Q: The target is cytochrome b pre-mRNA-processing protein 3 from Stappia.

Target sequence: MVFGLFRRRQRPEVIAAYTAIVAQARQPWLYVRYNVPDTVDGRFEMIMLHMILVLNRLRGEGDVAADFSQQLFDTFFADMDGSLREMGVGDLGVPKKVKKMAEAFYGRAGAIAEALAADGLQELENVVDRNLFADAPDAVASHAIARYLRTAADRLAHQDASSIIGGGPVWPEEPTDIG

Starting minibinder: MSRKEVVKEVMKNLSKFLMKLWLDVPFSDDMKEFFFEIINNPEEDLDEMMDKLREILESLGISEDKIEEIVEMGRILFEYLKEDHEIDNELENN

Here is the predicted structure of the unmutated complex.
Amino acid sequence: MVFGLFRRRQRPEVIAAYTAIVAQARQPWLYVRYNVPDTVDGRFEMIMLHMILVLNRLRGEGDVAADFSQQLFDTFFADMDGSLREMGVGDLGVPKKVKKMAEAFYGRAGAIAEALAADGLQELENVVDRNLFADAPDAVASHAIARYLRTAADRLAHQDASSIIGGGPVWPEEPTDIG
Amino acid sequence: MSRKEVVKEVMKNLSKFLMKLWLDVPFSDDMKEFFFEIINNPEEDLDEMMDKLREILESLGISEDKIEEIVEMGRILFEYLKEDHEIDNELENN
Repeated sequence: MVFGLFRRRQRPEVIAAYTAIVAQARQPWLYVRYNVPDTVDGRFEMIMLHMILVLNRLRGEGDVAADFSQQLFDTFFADMDGSLREMGVGDLGVPKKVKKMAEAFYGRAGAIAEALAADGLQELENVVDRNLFADAPDAVASHAIARYLRTAADRLAHQDASSIIGGGPVWPEEPTDIG
Repeated sequence: MSRKEVVKEVMKNLSKFLMKLWLDVPFSDDMKEFFFEIINNPEEDLDEMMDKLREILESLGISEDKIEEIVEMGRILFEYLKEDHEIDNELENN
């Protein structure tokens, strides 16, 4: 049974981590330099991909990490409800959107976990191409984002789980080199 | 319960269900297909959906205690989605 009183004690570290995820997913250079589609779907995909990187990093790190992951994910879905309302999705479209979000998360989460376990960037490029560039294929952009995601995953792998939970994820800065 | 409150409950239950799958269940194409089927067959019977979910979890070797927990989470979530879908259809009258 969920008591409303416990909802008043929001976990500041969860909110901070979610804010850091969204802020990074919306960095303008990902859209301008790497041609990520600046559409509702593209922005949603980027938030989901960054969420998955953090969830993947915390997977198997014990009960504290699992509880944090649950609260982070709860925050993600609560935020998505608000975004659907702001975009004018009426009550008639919400159940369909919810089912699509579930299917999208499950598919992306599995594909990203497998791609990160594989050597090289090809599997990540395939995920990026399929999910961000399906309508307008762009191999250069897909490669750049796949490399970015690998770098981000590596940064998270070098943070202790307690550091991610307590201080939030640390993300890559915009690259200054060509490669 | 208002529609706003119903949507919040749906999102909360979705989060719990997906996180449970993420933490306790290996990724599988059968589970991916399960989600595809529920999107494309909104009129499917809830008991049949849960039987399919159970069969998938059994095939993956998930313990009976975890299967019961996951199926219960799924039943709660998809019952909300099924009821809300029926309301949407009734409101779609023009």

A: Every structure and effect on binding discussed here is a computed prediction, not a measurement.

Q: What does the binder mutation D88S do?

A: D88, in helix 4, rests against the target's L92. The variant scores above the starting design and becomes the baseline. S88 has no lasting contact with the target, so the benefit may come from removing a charge beside a hydrophobic residue.

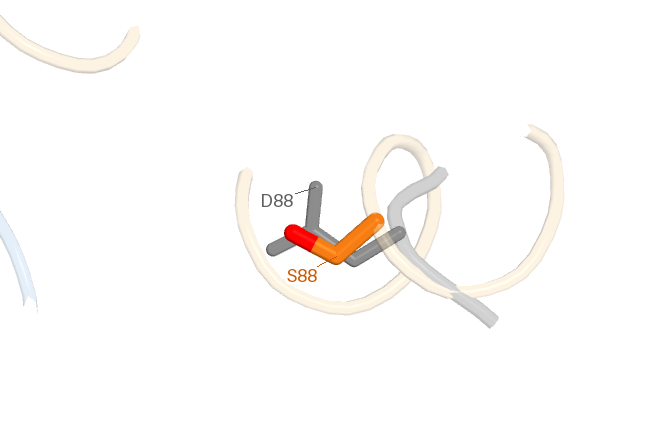
D88S, with the old side chain gray and the new one orange; target residues, otherwise blue, are too distant to appear. Here and below, any dashes link polar atoms that lie close in one sampled model; the text goes by what most predictions agree on, which may be fewer bonds.

Q: What about V25A+F27M+L81S?

A: In the binder's loop, V25 makes a backbone hydrogen bond to target R59, and F27 lies against target Y106, G110 and E114. L81, in helix 4, grazes target K99. The combination ranks lower than the baseline and is dropped. A25 keeps the bond and S81 meets target P95, but M27 loses E114. Losing the ring may matter, though no mutation is isolated.

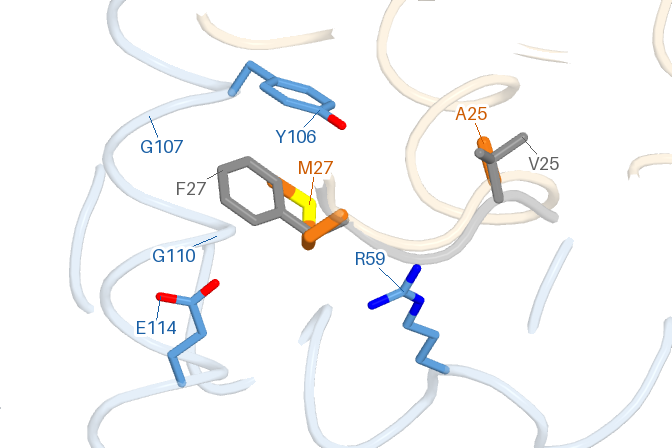
F27M and V25A with target R59, Y106, G110 and E114.

Q: How does K32L fare?

A: K32, in helix 2, touches target Y106. Leucine is predicted to diminish binding, so lysine stays. L32 still meets Y106, but the binder shifts and its helix 1 contacts rearrange, suggesting an effect beyond this one site.

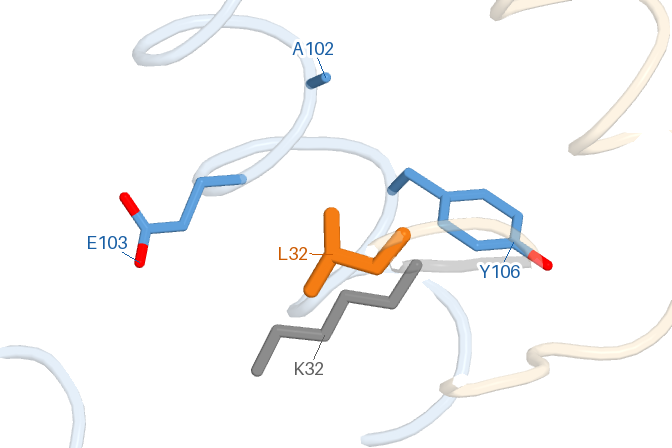
K32L with target A102, E103 and Y106.

Q: And L14I?

A: L14, in helix 1, sits against target F77, K99 and A102. This variant ranks higher and is the new baseline. The branched isoleucine only brushes K99 and A102, so the contacts do not explain the gain.

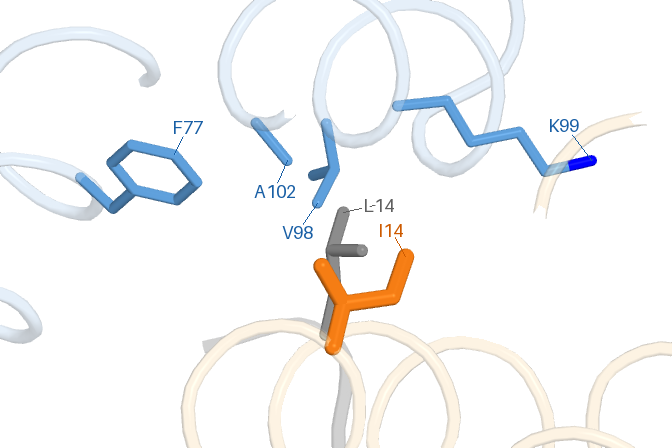
L14I with target F77, V98, K99 and A102.

Q: What happens with L18K?

A: L18, in helix 1, nestles among target F73, A102, F105 and Y106. Lysine scores far below the baseline and is discarded. It retains only F73 and F105, and burying a charge among these rings is probably costly.

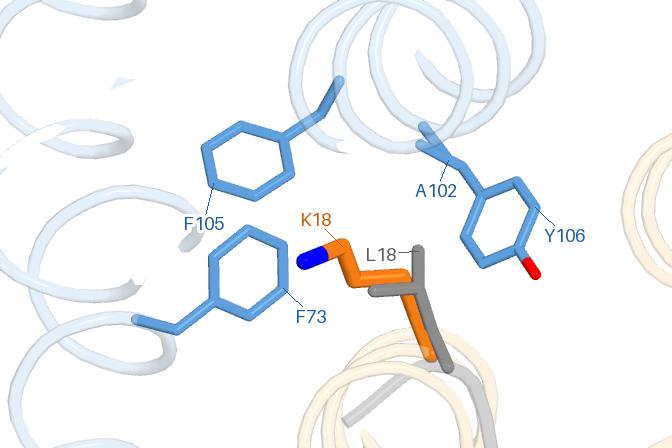
L18K with target F73, A102, F105 and Y106.

Q: What does M31F do?

A: M31, in helix 2, leans on target Y106. The mutation is predicted to diminish binding sharply, and methionine stays. F31 still touches Y106, but binder S15 loses its hydrogen bond to target Q70. A rigid ring may fit poorly here and disturb how helix 1 sits.

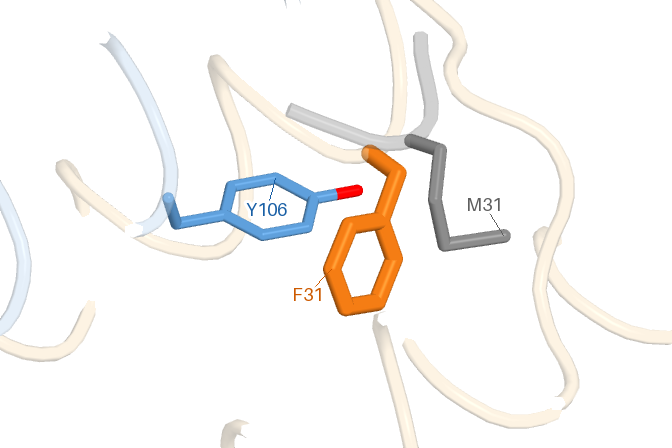
M31F with target Y106.

Q: How about L23Q?

A: L23, in helix 1, touches target A66. The variant ranks about level with the baseline, which stands. Glutamine keeps the contact and adds a hydrogen bond to the A66 backbone, perhaps just repaying the cost of shedding water.

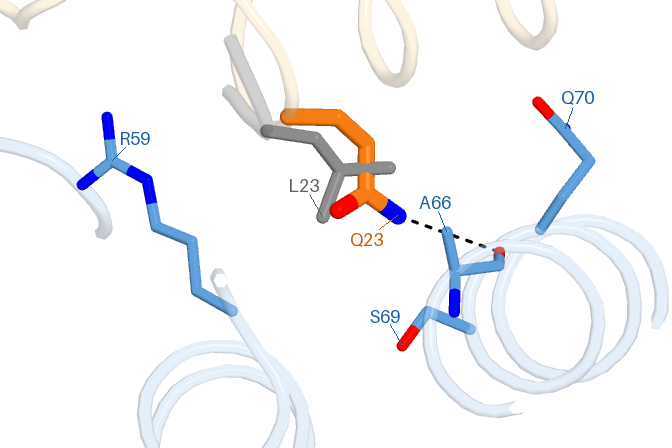
L23Q with target R59, A66, S69 and Q70.

Q: And V7F+F27K+F36R?

A: V7 in helix 1 touches target P95, F27 covers target Y106 and G110, and F36 in helix 2 meets target E103. The set scores below the baseline and is not kept. F7 gains target V94 and V98, while K27 and R36 form salt bridges with target E114 and E103, respectively. These may not make up for position 27 leaving Y106 and binder V25 losing its bond to target R59.

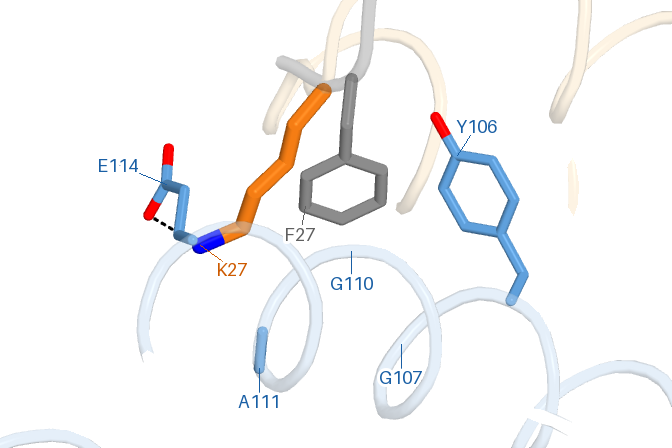
F27K with target Y106, G110 and E114.

Q: What comes of L18F+F27H+M49K?

A: L18 occupies the target's aromatic patch, F27 lies on target Y106 and G110, and M49, in helix 3, has no steady target partner. Together the mutations rank lower and are set aside. F18 trades target A102 for A109, H27 keeps both neighbors, and K49 stays off the interface. The more polar ring at 27 could be responsible, but the effects cannot be separated.

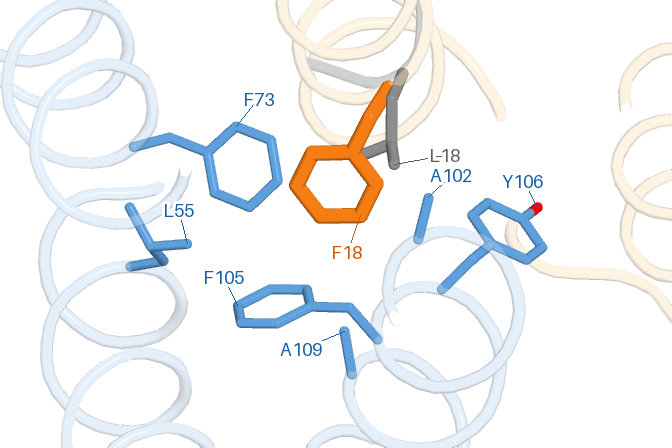
L18F with target F73, A102, F105, Y106 and A109.

Q: What does F27S do alone?

A: It removes the ring lying on target Y106 and G110. That is predicted to diminish binding, so F27 remains. Serine only skims target G110 and E114. Glycine leaves an open spot on the target helix, which a broad, nonpolar ring probably covers better.

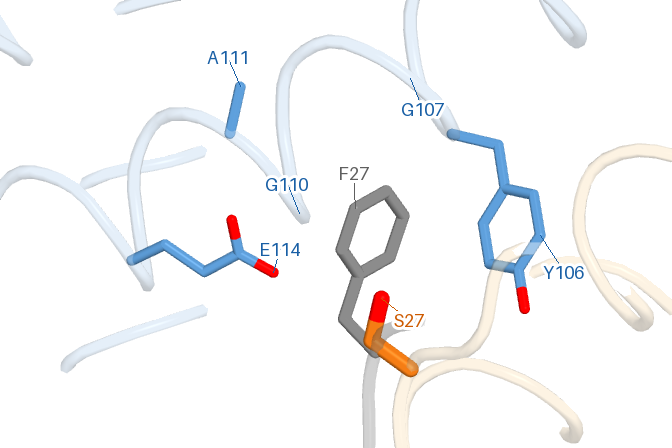
F27S with target Y106, G110 and E114.

Q: How does M19I+W22I+L81Y compare?

A: In helix 1, M19 contacts target L55, S69, Q70 and F73, while W22 contacts target L55, N56, R59 and A109. L81 grazes target K99. The variant scores below the baseline and is dropped. Both isoleucines miss L55, with I22 moving toward target F105 and Y106, and Y81 settles against K99. The shorter side chains at 19 and 22 plausibly lack the necessary reach.

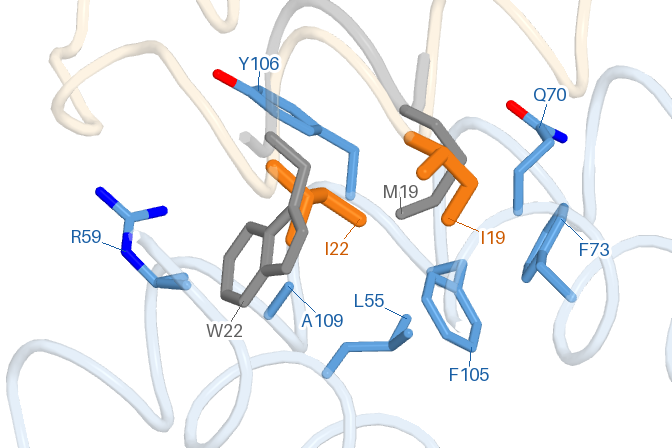
W22I and M19I with target L55, R59, F73, F105 and Y106.

Q: What about F36V?

A: F36 rests on target E103. Valine ranks far lower and is not adopted. It still touches E103, and although binder V25 loses its bond to target R59, the contacts hardly explain so large a drop.

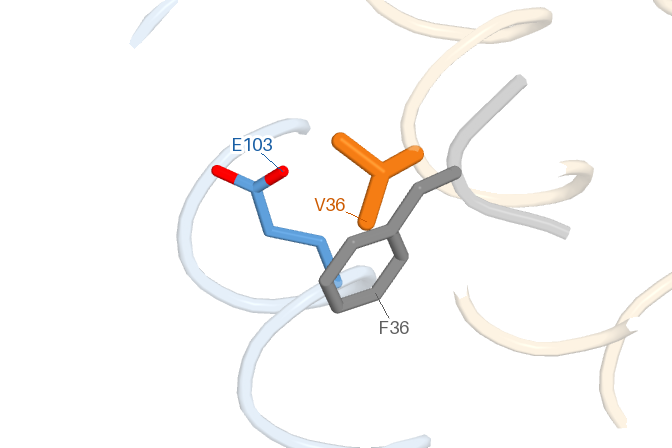
F36V with target E103.

Q: And K16T?

A: K16, in helix 1, only brushes target Q70. Predicted binding is essentially unchanged, and the baseline stays. Threonine makes the same glancing contact, consistent with a peripheral position.

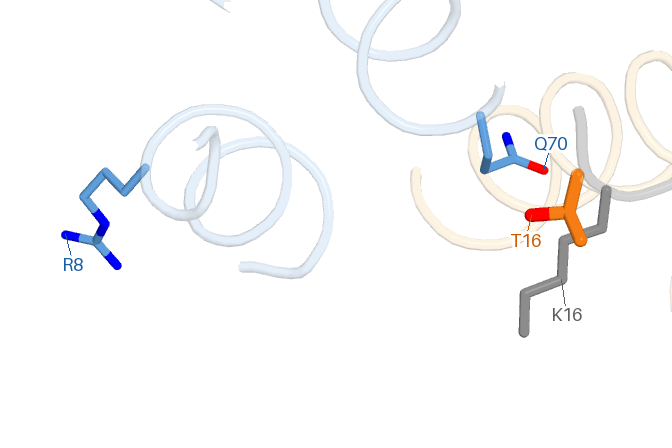
K16T with target R8 and Q70.

Q: What happens with F36S+I39L+D84L?

A: In helix 2, F36 touches target E103 and I39 touches target K99. D84, in helix 4, has no stable contact in the baseline. The combination is predicted to boost binding, and all three are carried forward. S36 hydrogen-bonds to E103, L39 adds a backbone hydrogen bond to K99, and L84 lies against target P95. A hydroxyl suits a carboxylate and leucine suits proline's nonpolar ring, but any of the mutations could supply the gain.

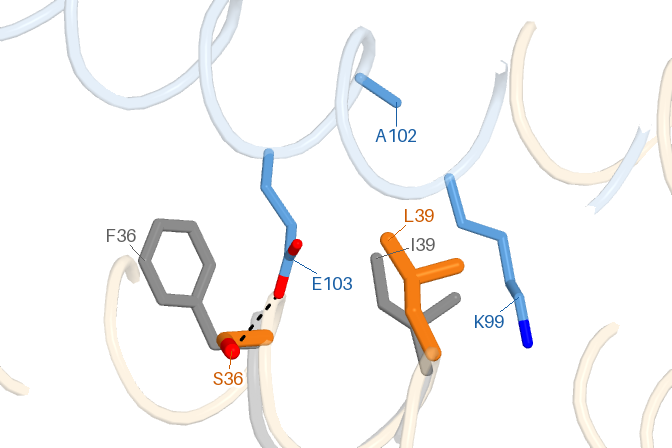
I39L and F36S with target K99, A102 and E103.

Q: How does K12I fare?

A: K12, in helix 1, has no regular partner on the target. The variant scores about the same as the baseline and is not kept. Isoleucine reaches target F6, a contact that apparently adds little.

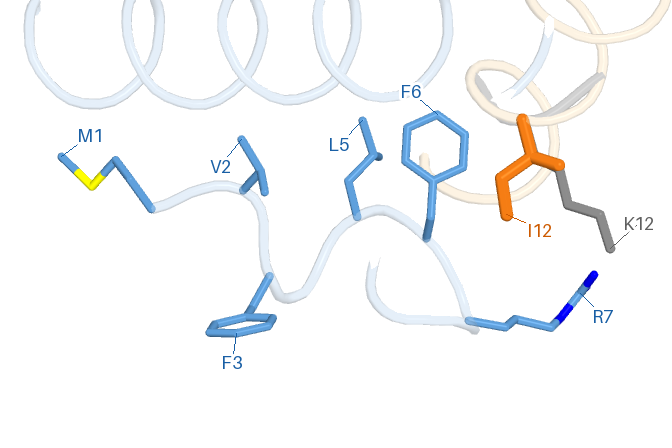
K12I with target F3, L5, F6 and R7.

Q: What about K12Y+K16L+L18M?

A: K12 is free of the target, K16 grazes its Q70, and L18 now touches its F73, A102 and Y106. The result is roughly a tie, leaving the baseline in place. Y12 skims target L5 and F6, L16 still grazes Q70, and M18 exchanges A102 for target F105. Methionine probably preserves the hydrophobic fit.

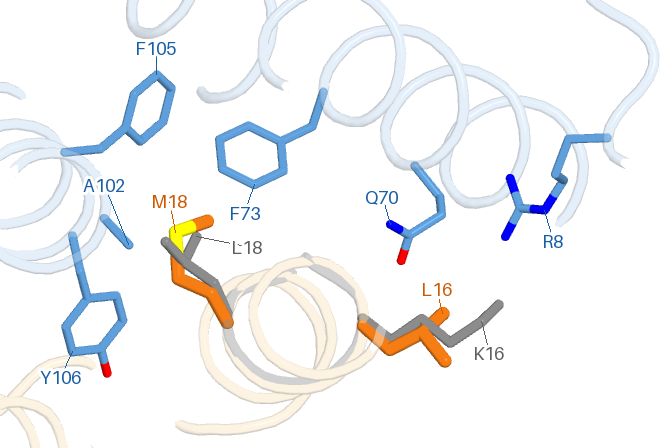
L18M and K16L with target Q70, F73, A102, F105 and Y106.

Q: And M11V+L21K+F35I?

A: In helix 1, M11 meets target D81 and V98, and L21 meets target Y106. F35, in helix 2, lies across target A102, E103 and Y106. The variant ranks far lower and is rejected. It cannot be placed reliably on the target, so its contacts are unknown. Shrinking two hydrophobic side chains and charging another may undermine the interface or the fold.

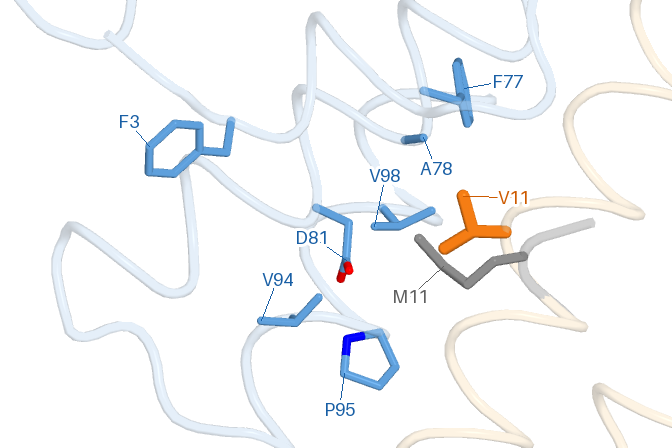
M11V with target F77, D81, V94 and V98.

Q: What does L18F do by itself?

A: L18 sits against target F73, A102 and Y106. Phenylalanine scores on a par with it, so leucine stays. F18 gives up A102 and gains target L55 and F105. The patch seems to accept different hydrophobic shapes, hinting that F27H or M49K caused the earlier combination's decline, although the baseline differs.

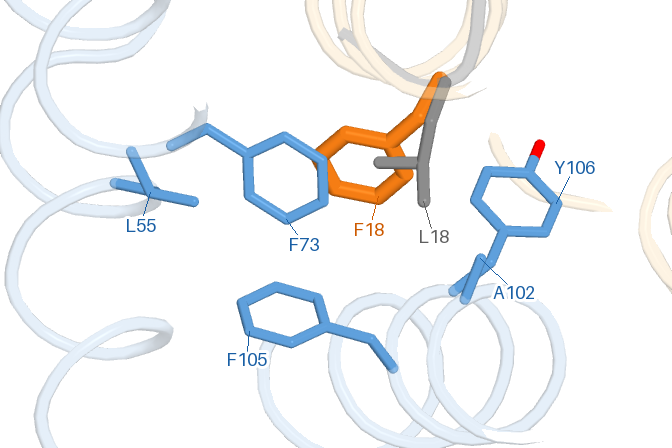
L18F with target L55, F73, A102, F105 and Y106.

Q: Which design ranks highest overall?

A: D88S+L14I+F36S+I39L+D84L, which scores far above the start and has a confidently predicted interface.

Its sequence: MSRKEVVKEVMKNISKFLMKLWLDVPFSDDMKEFFSEILNNPEEDLDEMMDKLREILESLGISEDKIEEIVEMGRILFEYLKELHEISNELENN

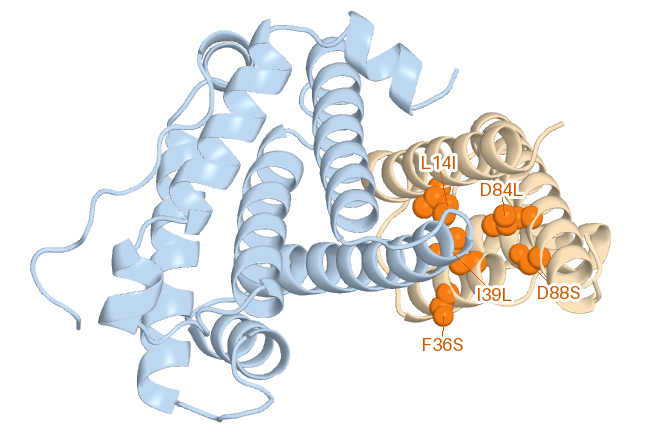
The final complex, with the target pale blue, the binder pale orange and side chains that differ from the start as orange spheres.

Q: What does this target want from a binder?

A: The predictions favor a largely hydrophobic helix 1 face, with binder M11, I14, L18, M19 and W22 covering target V98, F77, F73 and L55, and binder S15 hydrogen-bonding to target Q70 and D74. Binder L21, F27, M31 and F35 surround target Y106. Position 18 accepts leucine or phenylalanine, and methionine in combination, while 27 does best with phenylalanine. Along the binder's edge, S88 is favored, as are S36, L39 and L84 taken together.

They disfavor lysine at 18, phenylalanine at 31, leucine at 32 and valine at 36, as well as the combinations that shorten 19 and 22 or 11 and 35. An added hydrogen bond, salt bridge or peripheral contact does not by itself ensure better predicted binding.